# Editing a minibinder against an ATP-citrate synthase/succinyl-CoA ligase C-terminal domain

The target was an ATP-citrate synthase/succinyl-CoA ligase C-terminal domain-containing protein from Opisthokonta.

Target sequence: MRCDVIAEGIIAAAKDLNINIPIVCRLQGTNVNEARDLIKKSGLRIIPRHDLDEAANLSVNLAKIISLAREVNMGVQFEIPDEAK

Starting binder: DSSSTYSFFRRVLRRLRPLIEEAEAAFAARGGSPEERAAFYFFALVLTSIDEEEIERDRREFLRALERLGLGSELLREYAERAFEIKREVAEEQ

Structure prediction before any mutation:
């Protein structure tokens, strides 16, 4: 699976549909670093993970944060940390 | 092929949006935990594969991950299954 091709497809589709919520994607295969760079440059809240258990755990934690904010009528903005080292 | 990948995810995301809205309403009405209500929201948007064999493998792994995290309610499982059915249907249309 070429992860850069997958990332390009997800980015284009999310922009076309004006998706405003975080998207978690599992990227396994070739060109993972290229895919991460494409996601960073897109400005979209697309969160890549290579392990499905890690993606599920992240999704649960993000869901808890959003749900708590909704209970008190507050919005949440996510900042994706720079993982380039 | 980036064109067919775009077409696949565009059709999936378009069909998932109303399902996510339906699921949020169902969880709110049925008293599901905040974790359950939002977990489906994010799990349905875990976009990993575009062919039928990989989608089926991911469906099984995804449902197992939910169970491991203690998120195995019948309502959550029902909506997760419907989300993977959408992905499967879109893959068949290609």
């Amino acid at each position: 699976m070429r992860c850069d091709v997958i990332a390009e497809g997800i980015i284009a589709a999310a922009k076309d549909l004006n998706i405003n919520i975080p998207i978690v994607c599992r990227l396994q295969g070739t060109n993972v670093n290229e895919a991460r760079d494409l996601i960073k440059k897109s400005g979209l809240r697309i969160i890549p993970r290579h392990d499905l258990d890690e993606a599920a755990n992240l999704s649960v934690n993000l869901a808890k944060i959003i749900s708590l904010a909704r209970e008190v009528n507050m919005g949440v903005q996510f900042e994706i940390p720079d993982e380039a080292k | 092929d980036s064109s067919s990948t775009y077409s696949f995810f565009r059709r999936v995301l378009r069909r998932l949006r109303p399902l996510i809205e339906e699921a949020e309403a169902a969880f709110a009405a049925r008293g599901g935990s905040p974790e359950e209500r939002a977990a489906f929201y994010f799990f349905a948007l875990v976009l990993t594969s575009i062919d039928e064999e990989e989608i089926e493998r991911d469906r099984r792994e995804f449902l197992r991950a939910l169970e491991r995290l203690g998120l195995g309610s019948e309502l959550l499982r029902e909506y997760a299954e419907r989300a993977f059915e959408i992905k499967r249907e879109v893959a068949e249309e290609q």

Every structure and binding outcome here was computed, and nothing was measured in the lab.

## Trial 1: F42Y + D58V

F42Y + D58V was strongly disfavored by the calculation. In the starting binder, Phe42 on helix 2 lay against the target's Pro22, Ser59, Leu62 and Ile66, while Asp58 on helix 3 formed a salt bridge with target Arg26. The edits added a hydroxyl at a largely nonpolar patch and removed a charge partner. No reliable bound arrangement emerged, so neither could be singled out. The starting design remained the running best.

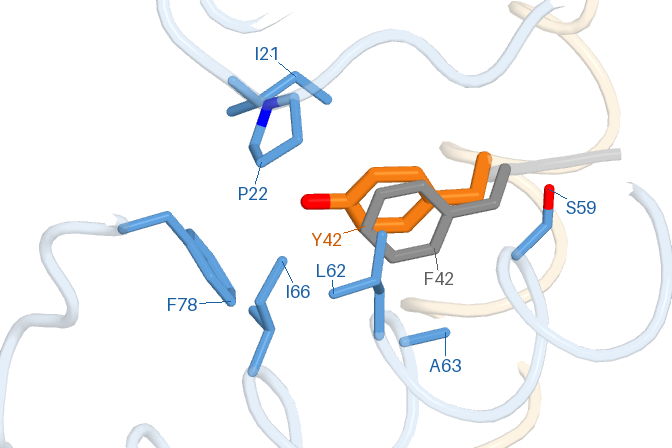
F42Y near target Pro22, Ser59, Leu62 and Ile66, with the old side chain gray, the new one orange and target residues blue. The close-ups each come from a single predicted structure, whose polar contacts are dashed; the text goes by what most predictions agree on, which may be fewer bonds.

## Trial 2: F9Y + E61Q + L69R + L71F

F9Y + E61Q + L69R + L71F was predicted to be advantageous. On binder helix 1, Tyr9 kept the old ring's contacts with target Ile6 and Ile10. On helix 3, Gln61 gave up a salt bridge to target Arg26 and settled against Leu52. Arg69 replaced leucine's contact with target Ala56 with a salt bridge to Asp53 and packing on Asn57 and Val60. In the following loop, Phe71 rested on target Val60, which leucine had only grazed.

Arginine plausibly suited this mixed surface, offering both a charged tip and a nonpolar stem, but no edit was tested alone. All four entered the running best.

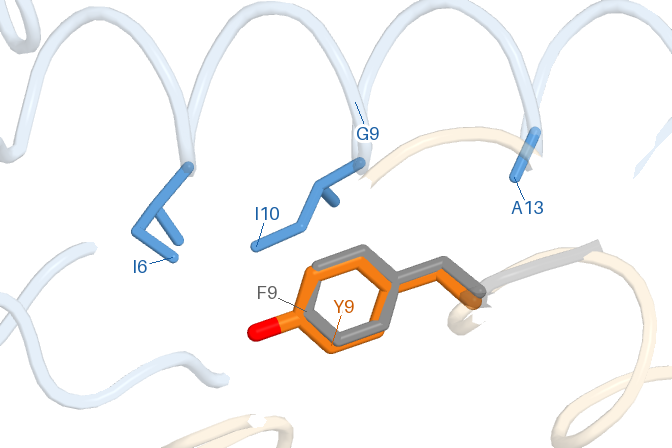
F9Y beside target Ile6, Gly9, Ile10 and Ala13.

## Trial 3: F43E

The calculation disfavored F43E. Phe43, on binder helix 2, had touched target Ser59, whereas glutamate found no lasting partner. The binder's loop residue Leu47 also lost its backbone hydrogen bonds to Val24 and Arg26 on the target's strand. A charge here may have unsettled the neighboring loop. Phe43 was kept.

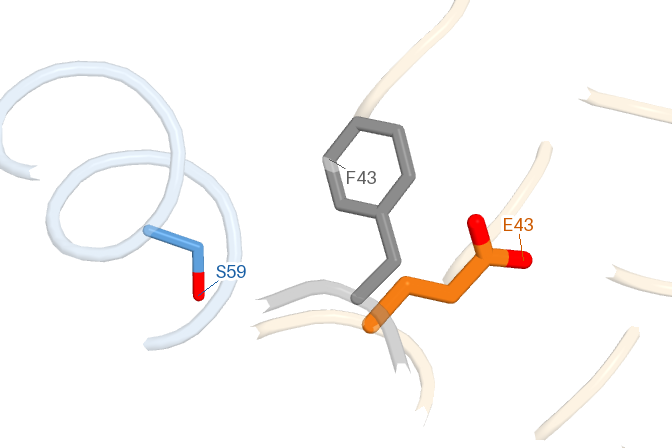
F43E with target Ser59.

## Trial 4: D58L + R69S

D58L + R69S was predicted to be severely damaging. Binder Leu58 still met target Leu52 but could not pair with Arg26. Ser69 lacked the reach and charge to engage target Asp53 as arginine had, and only brushed Val60 and Lys64. Helix 3 thus lost two salt bridges at once, a plausible cause, though their shares were unresolved. Both edits were dropped.

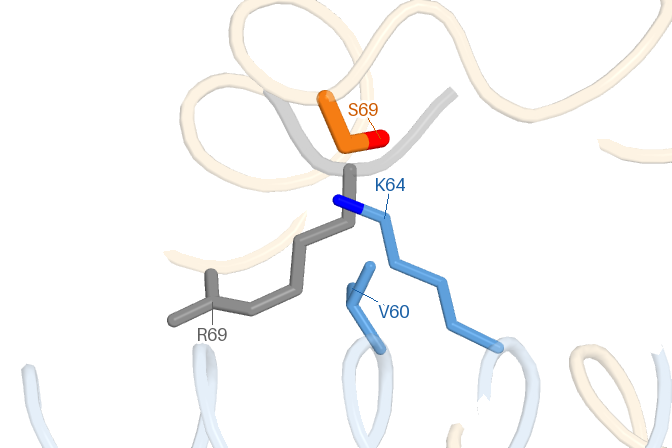
R69S near target Val60 and Lys64, with the old binder laid onto the new pose.

## Trial 5: Y6F + F43V

Y6F + F43V was favored by the calculation and became the running best. On binder helix 1, Phe6 retained tyrosine's contacts with target Ala12 and Ala13 and lay against Asp16 instead of hydrogen bonding to it. That hydroxyl therefore looked dispensable.

Binder Val43 lost the contact with target Ser59, just as glutamate had, suggesting that the trouble with F43E lay in its charge or polarity. Elsewhere, binder Tyr9 picked up target Gly9 and Phe71 picked up Lys64. Which edit drove the gain was unclear.

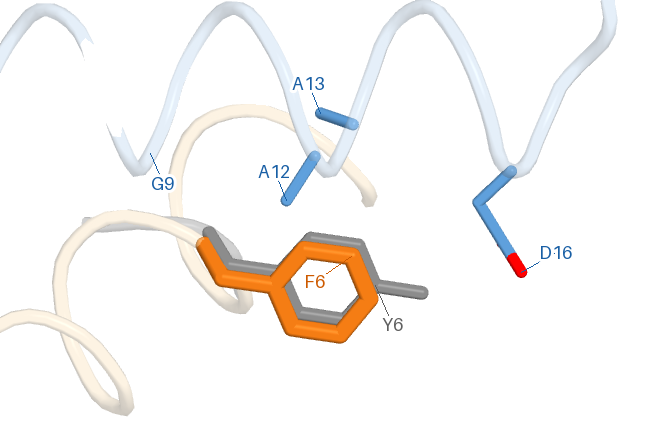
Y6F over target Gly9, Ala12, Ala13 and Asp16.

## Trial 6: R17H + V46A

For R17H + V46A, the predicted effect was heavily damaging. Arg17, on binder helix 1, had hydrogen bonded to the backbone of target Leu17; histidine instead leaned on Leu17 and Ile19. In the binder's loop, Ala46 made a backbone hydrogen bond with target Val24 but lost valine's packing against it. Less nonpolar cover on the strand may have mattered, although histidine could also have contributed. Neither edit was retained.

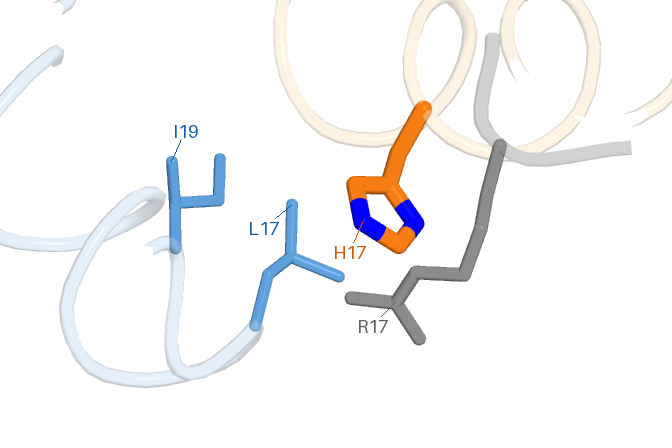
R17H next to target Leu17 and Ile19.

## Trial 7: F42L + D58K

The calculation strongly disfavored F42L + D58K. Binder Leu42 kept target Ser59 and Leu62 and added Pro22 and Ala63, but no longer reached Ile66. Lys58 still touched target Leu52, yet placed a positive charge beside Arg26 where there had been a salt bridge. Repulsion was a likely contributor, possibly compounded by the missing ring. The running best was unchanged.

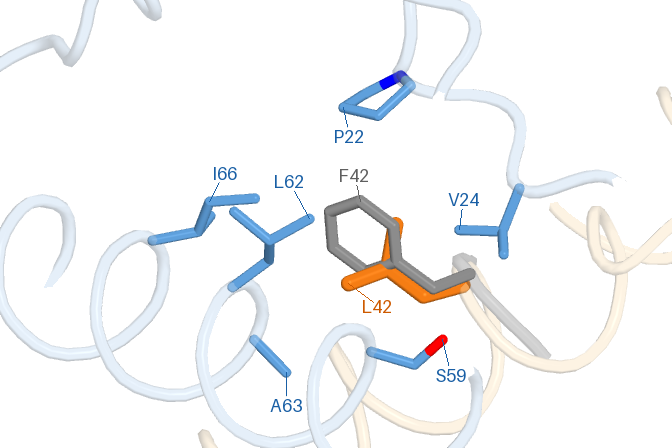
F42L among target Pro22, Ser59, Leu62, Ala63 and Ile66.

## Trial 8: L47A + F71W

L47A + F71W was also predicted to be very damaging. Binder Leu47 had packed against target Ile10 and Ile23 while its backbone bonded to Val24 and Arg26. Alanine touched Ile10 and Cys25, but both hydrogen bonds disappeared, hinting that a larger side chain helped seat the loop along the strand. Binder Trp71 kept target Val60 and lost Lys64, so the bigger ring gained no partners. The pair was discarded.

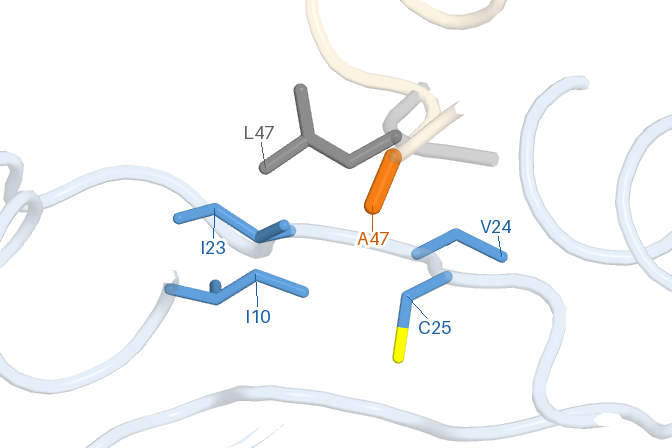
L47A with target Ile10, Ile23, Val24 and Cys25.

## Trial 9: L47V + R69I

L47V + R69I was disfavored by a wide margin in the calculation. Binder Val47 preserved leucine's packing and backbone bonds, although its neighbor Val46 lost contact with target Val24. Ile69 held only target Val60, giving up the salt bridge to Asp53 and the hydrogen bond to Asn57. Those polar losses made R69I the likelier culprit. Neither edit was carried forward.

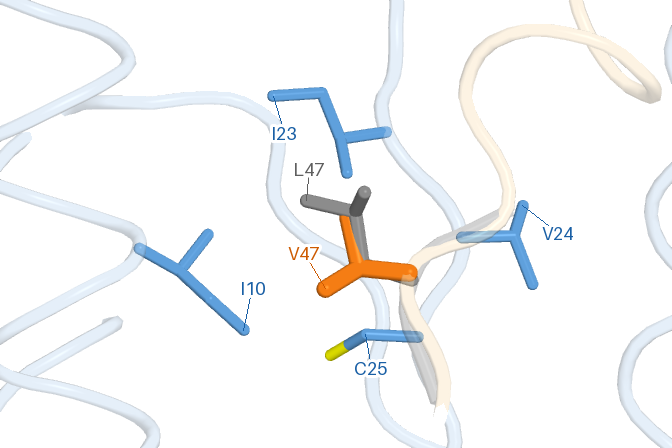
L47V against target Ile10, Ile23, Val24 and Cys25.

## Trial 10: Y9F + D58G

Y9F + D58G was predicted to be tolerated, with essentially no change. Binder Phe9 covered the same target residues as tyrosine: Ile6, Gly9 and Ile10. Gly58 lost the salt bridge to target Arg26 and most of its contact with Leu52.

Unless the edits offset each other, neither the hydroxyl nor that bridge was essential. The earlier losses involving position 58 may therefore have come from the accompanying edits or the particular replacements. The running best kept Tyr9 and Asp58.

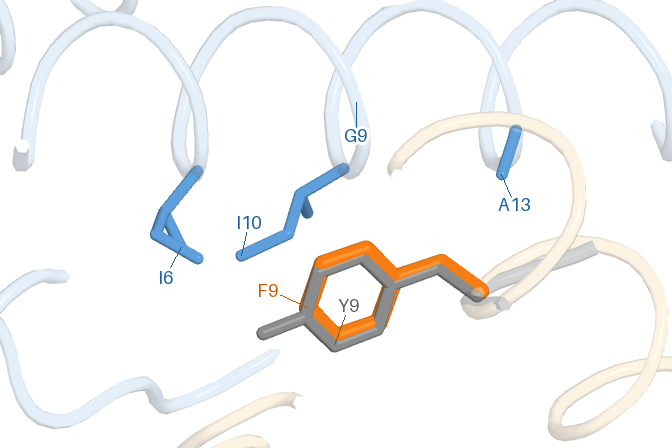
Y9F alongside target Ile6, Gly9, Ile10 and Ala13.

## Trial 11: R17F + R69W

R17F + R69W was sharply disfavored by the calculation. The binder lost the side chains that had bonded to the backbone of target Leu17 and to Asp53 and Asn57. No dependable pose was found, leaving the new rings' contacts unknown. The result fitted a need for Arg69, but could not separate that from an effect of Phe17. Both arginines stayed.

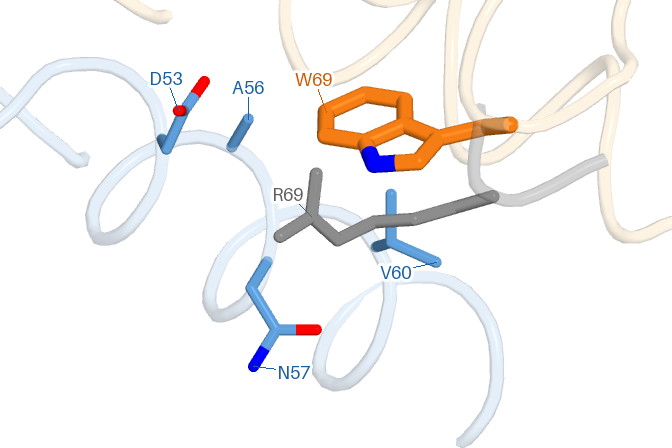
R69W near target Asp53, Ala56, Asn57 and Val60.

## Trial 12: L13F + F42Y

The prediction for L13F + F42Y was damaging. On binder helix 1, Phe13 kept leucine's contacts with target Ala13 and Leu17 and added Ala14 and Ile19. Tyr42 kept target Ser59, Leu62 and Ile66 and added Pro22. The contacts alone did not explain the decline; crowding or a poorly accommodated hydroxyl were possibilities. The edits were set aside.

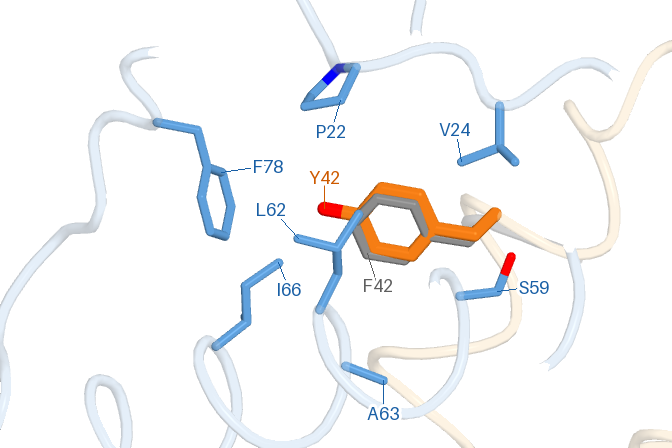
F42Y surrounded by target Pro22, Ser59, Leu62 and Ile66.

## Trial 13: Y41R + L47V

Y41R + L47V was predicted to be advantageous, and both edits joined the running best. On binder helix 2, Arg41 still lay on target Ile21, but lost tyrosine's hydrogen bonds to the backbone of Ile21 and Pro22 and sat near the like-charged Arg70. Val47 maintained the strand pairing and the Ile10 contact, exchanging target Ile23 for Cys25. Binder Thr5 gained packing on target Val5, Ile6 and Gly9.

These shifts gave no obvious reason for the gain. They did show that Val47 could work, strengthening the case against R69I in trial 9.

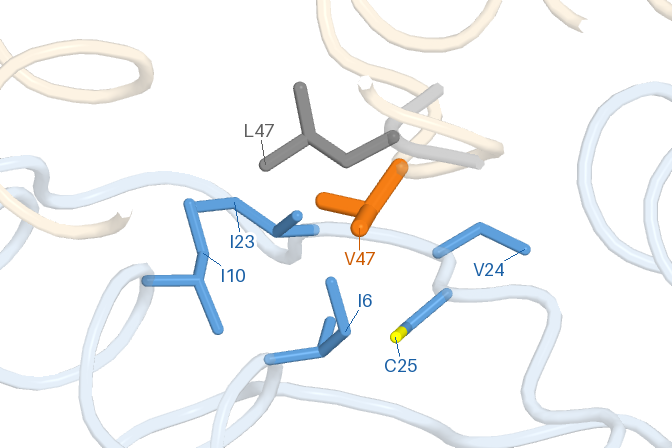
L47V beside target Ile6, Ile10, Ile23, Val24 and Cys25.

## Trial 14: R17L

The calculation favored R17L, which was carried forward. The binder traded a hydrogen bond to the backbone of target Leu17 for packing against Ile19. On helix 2, Arg41 additionally reached target Ile66 and Phe42 reached Ala63.

As a lone edit, leucine earned the credit, probably because a compact aliphatic group suited this nonpolar target loop. Histidine had also touched Ile19, but it and phenylalanine were tried only alongside other edits, so their own effects remained uncertain.

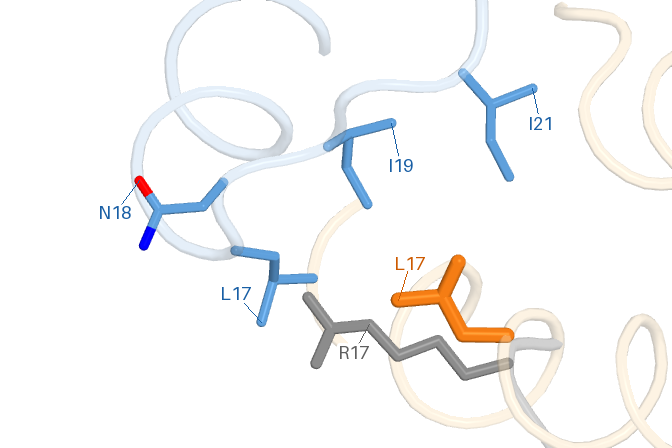
R17L with target Leu17, Asn18, Ile19 and Ile21.

## Trial 15: D1M

D1M was predicted to be damaging. Asp1, at the binder's N-terminus, had only skimmed target Val5, and methionine made no persistent contact. So small an interface change did not account for the outcome. Aspartate often stabilizes the start of a helix and might have done so here. It remained in the running best.

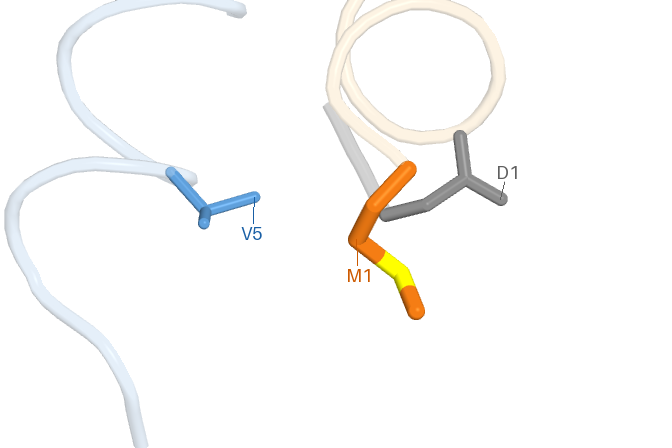
D1M near target Val5.

## Trial 16: R14F + F42R

R14F + F42R was heavily disfavored by the calculation. On binder helix 1, Phe14 touched target Leu17 just as arginine had. Arg42, however, abandoned the phenyl ring's seat among target Pro22, Ser59, Leu62, Ala63 and Ile66, retaining only glancing contacts with Ile21, Pro22 and Ile66. A charge at this mostly hydrophobic site was the more probable cause. Neither edit was kept.

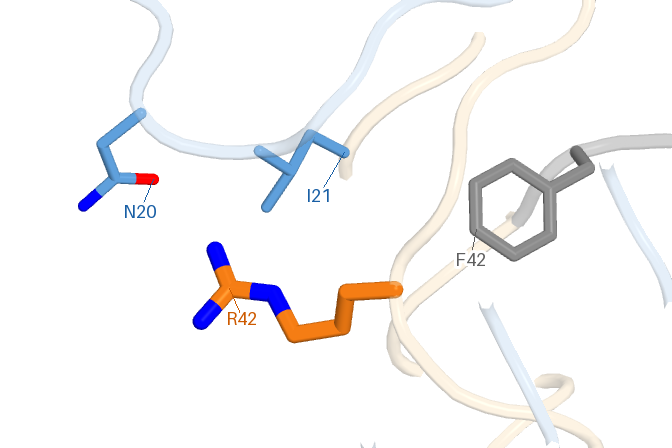
F42R near target Asn20 and Ile21, with the old binder laid onto the new pose.

## Trial 17: L13I + R69K

L13I + R69K came out as damaging in the prediction. Binder Ile13 held target Leu17 and Ile19 but lost Ala13. Lys69 lay along target Ala56, Asn57 and Val60 without arginine's bonds to Asp53 and Asn57. Positive charge alone apparently could not reproduce the reach and hydrogen bonding of a guanidinium group, though isoleucine may have shared the cost. The running best stood.

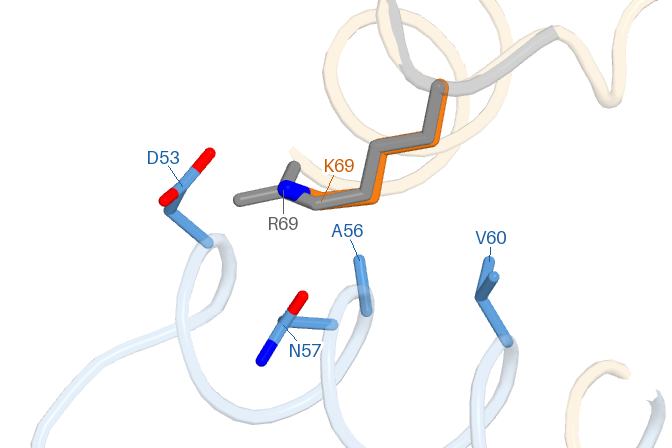
R69K with target Asp53, Ala56, Asn57 and Val60.

## Trial 18: E24W + R41V

The calculation strongly disfavored E24W + R41V. Glu24, on binder helix 1, had formed a salt bridge with target Arg70, whereas tryptophan merely rested against it. Binder Val41 removed a like-charge encounter with Arg70 and kept target Ile21, but fell short of Ile66. The lost bridge and reduced packing may have outweighed any relief from repulsion. Both edits were dropped.

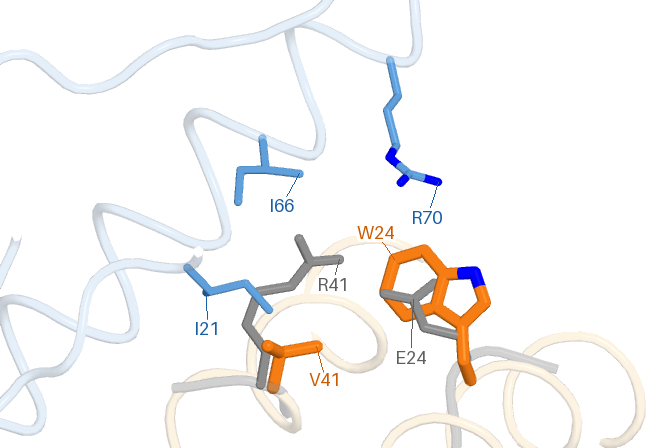
R41V and E24W near target Ile21, Ile66 and Arg70.

## The final design

The overall best was the design from trial 14, carrying Y6F + F9Y + R17L + Y41R + F43V + L47V + E61Q + L69R + L71F. The calculation favored it greatly over the start and modelled its interface confidently.

Final binder: DSSSTFSFYRRVLRRLLPLIEEAEAAFAARGGSPEERAAFRFVALVVTSIDEEEIERDRRQFLRALERRGFGSELLREYAERAFEIKREVAEEQ

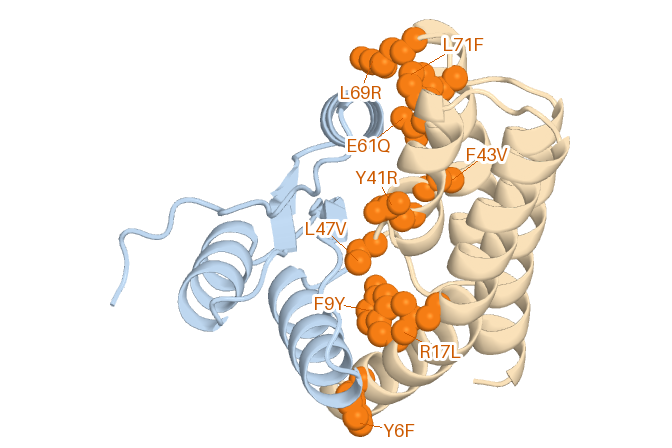
The whole final complex, with the target pale blue, the binder pale orange and side chains differing from the start as orange spheres.

## What this target wanted from a binder

The predictions favored a largely nonpolar interface with a few well-placed charges. On binder helix 1, that meant rings at positions 6 and 9 over the target helix from Ile6 to Asp16, and leucines at 13 and 17 against target Ile19. On helix 2, they favored Phe42 in the patch around target Leu62 and Ile66, a long side chain at 41 and an uncharged one at 43. In the loop, Val46 and valine or leucine at 47 supported pairing with the target strand at Val24 and Arg26.

Among charged residues, binder Arg69 facing target Asp53 and Asn57 had the most consistent support, since every design replacing it fared worse. Binder Glu24 opposite target Arg70 also looked worth keeping, while the bridge from Asp58 seemed optional.

The calculations argued against glutamate at binder position 43 and methionine at 1. With less certainty, because the edits came in pairs, they also disfavored replacing Phe42, shrinking 46 or 47 to alanine, placing lysine at 58 beside target Arg26, and putting bulkier rings at 13 or 71.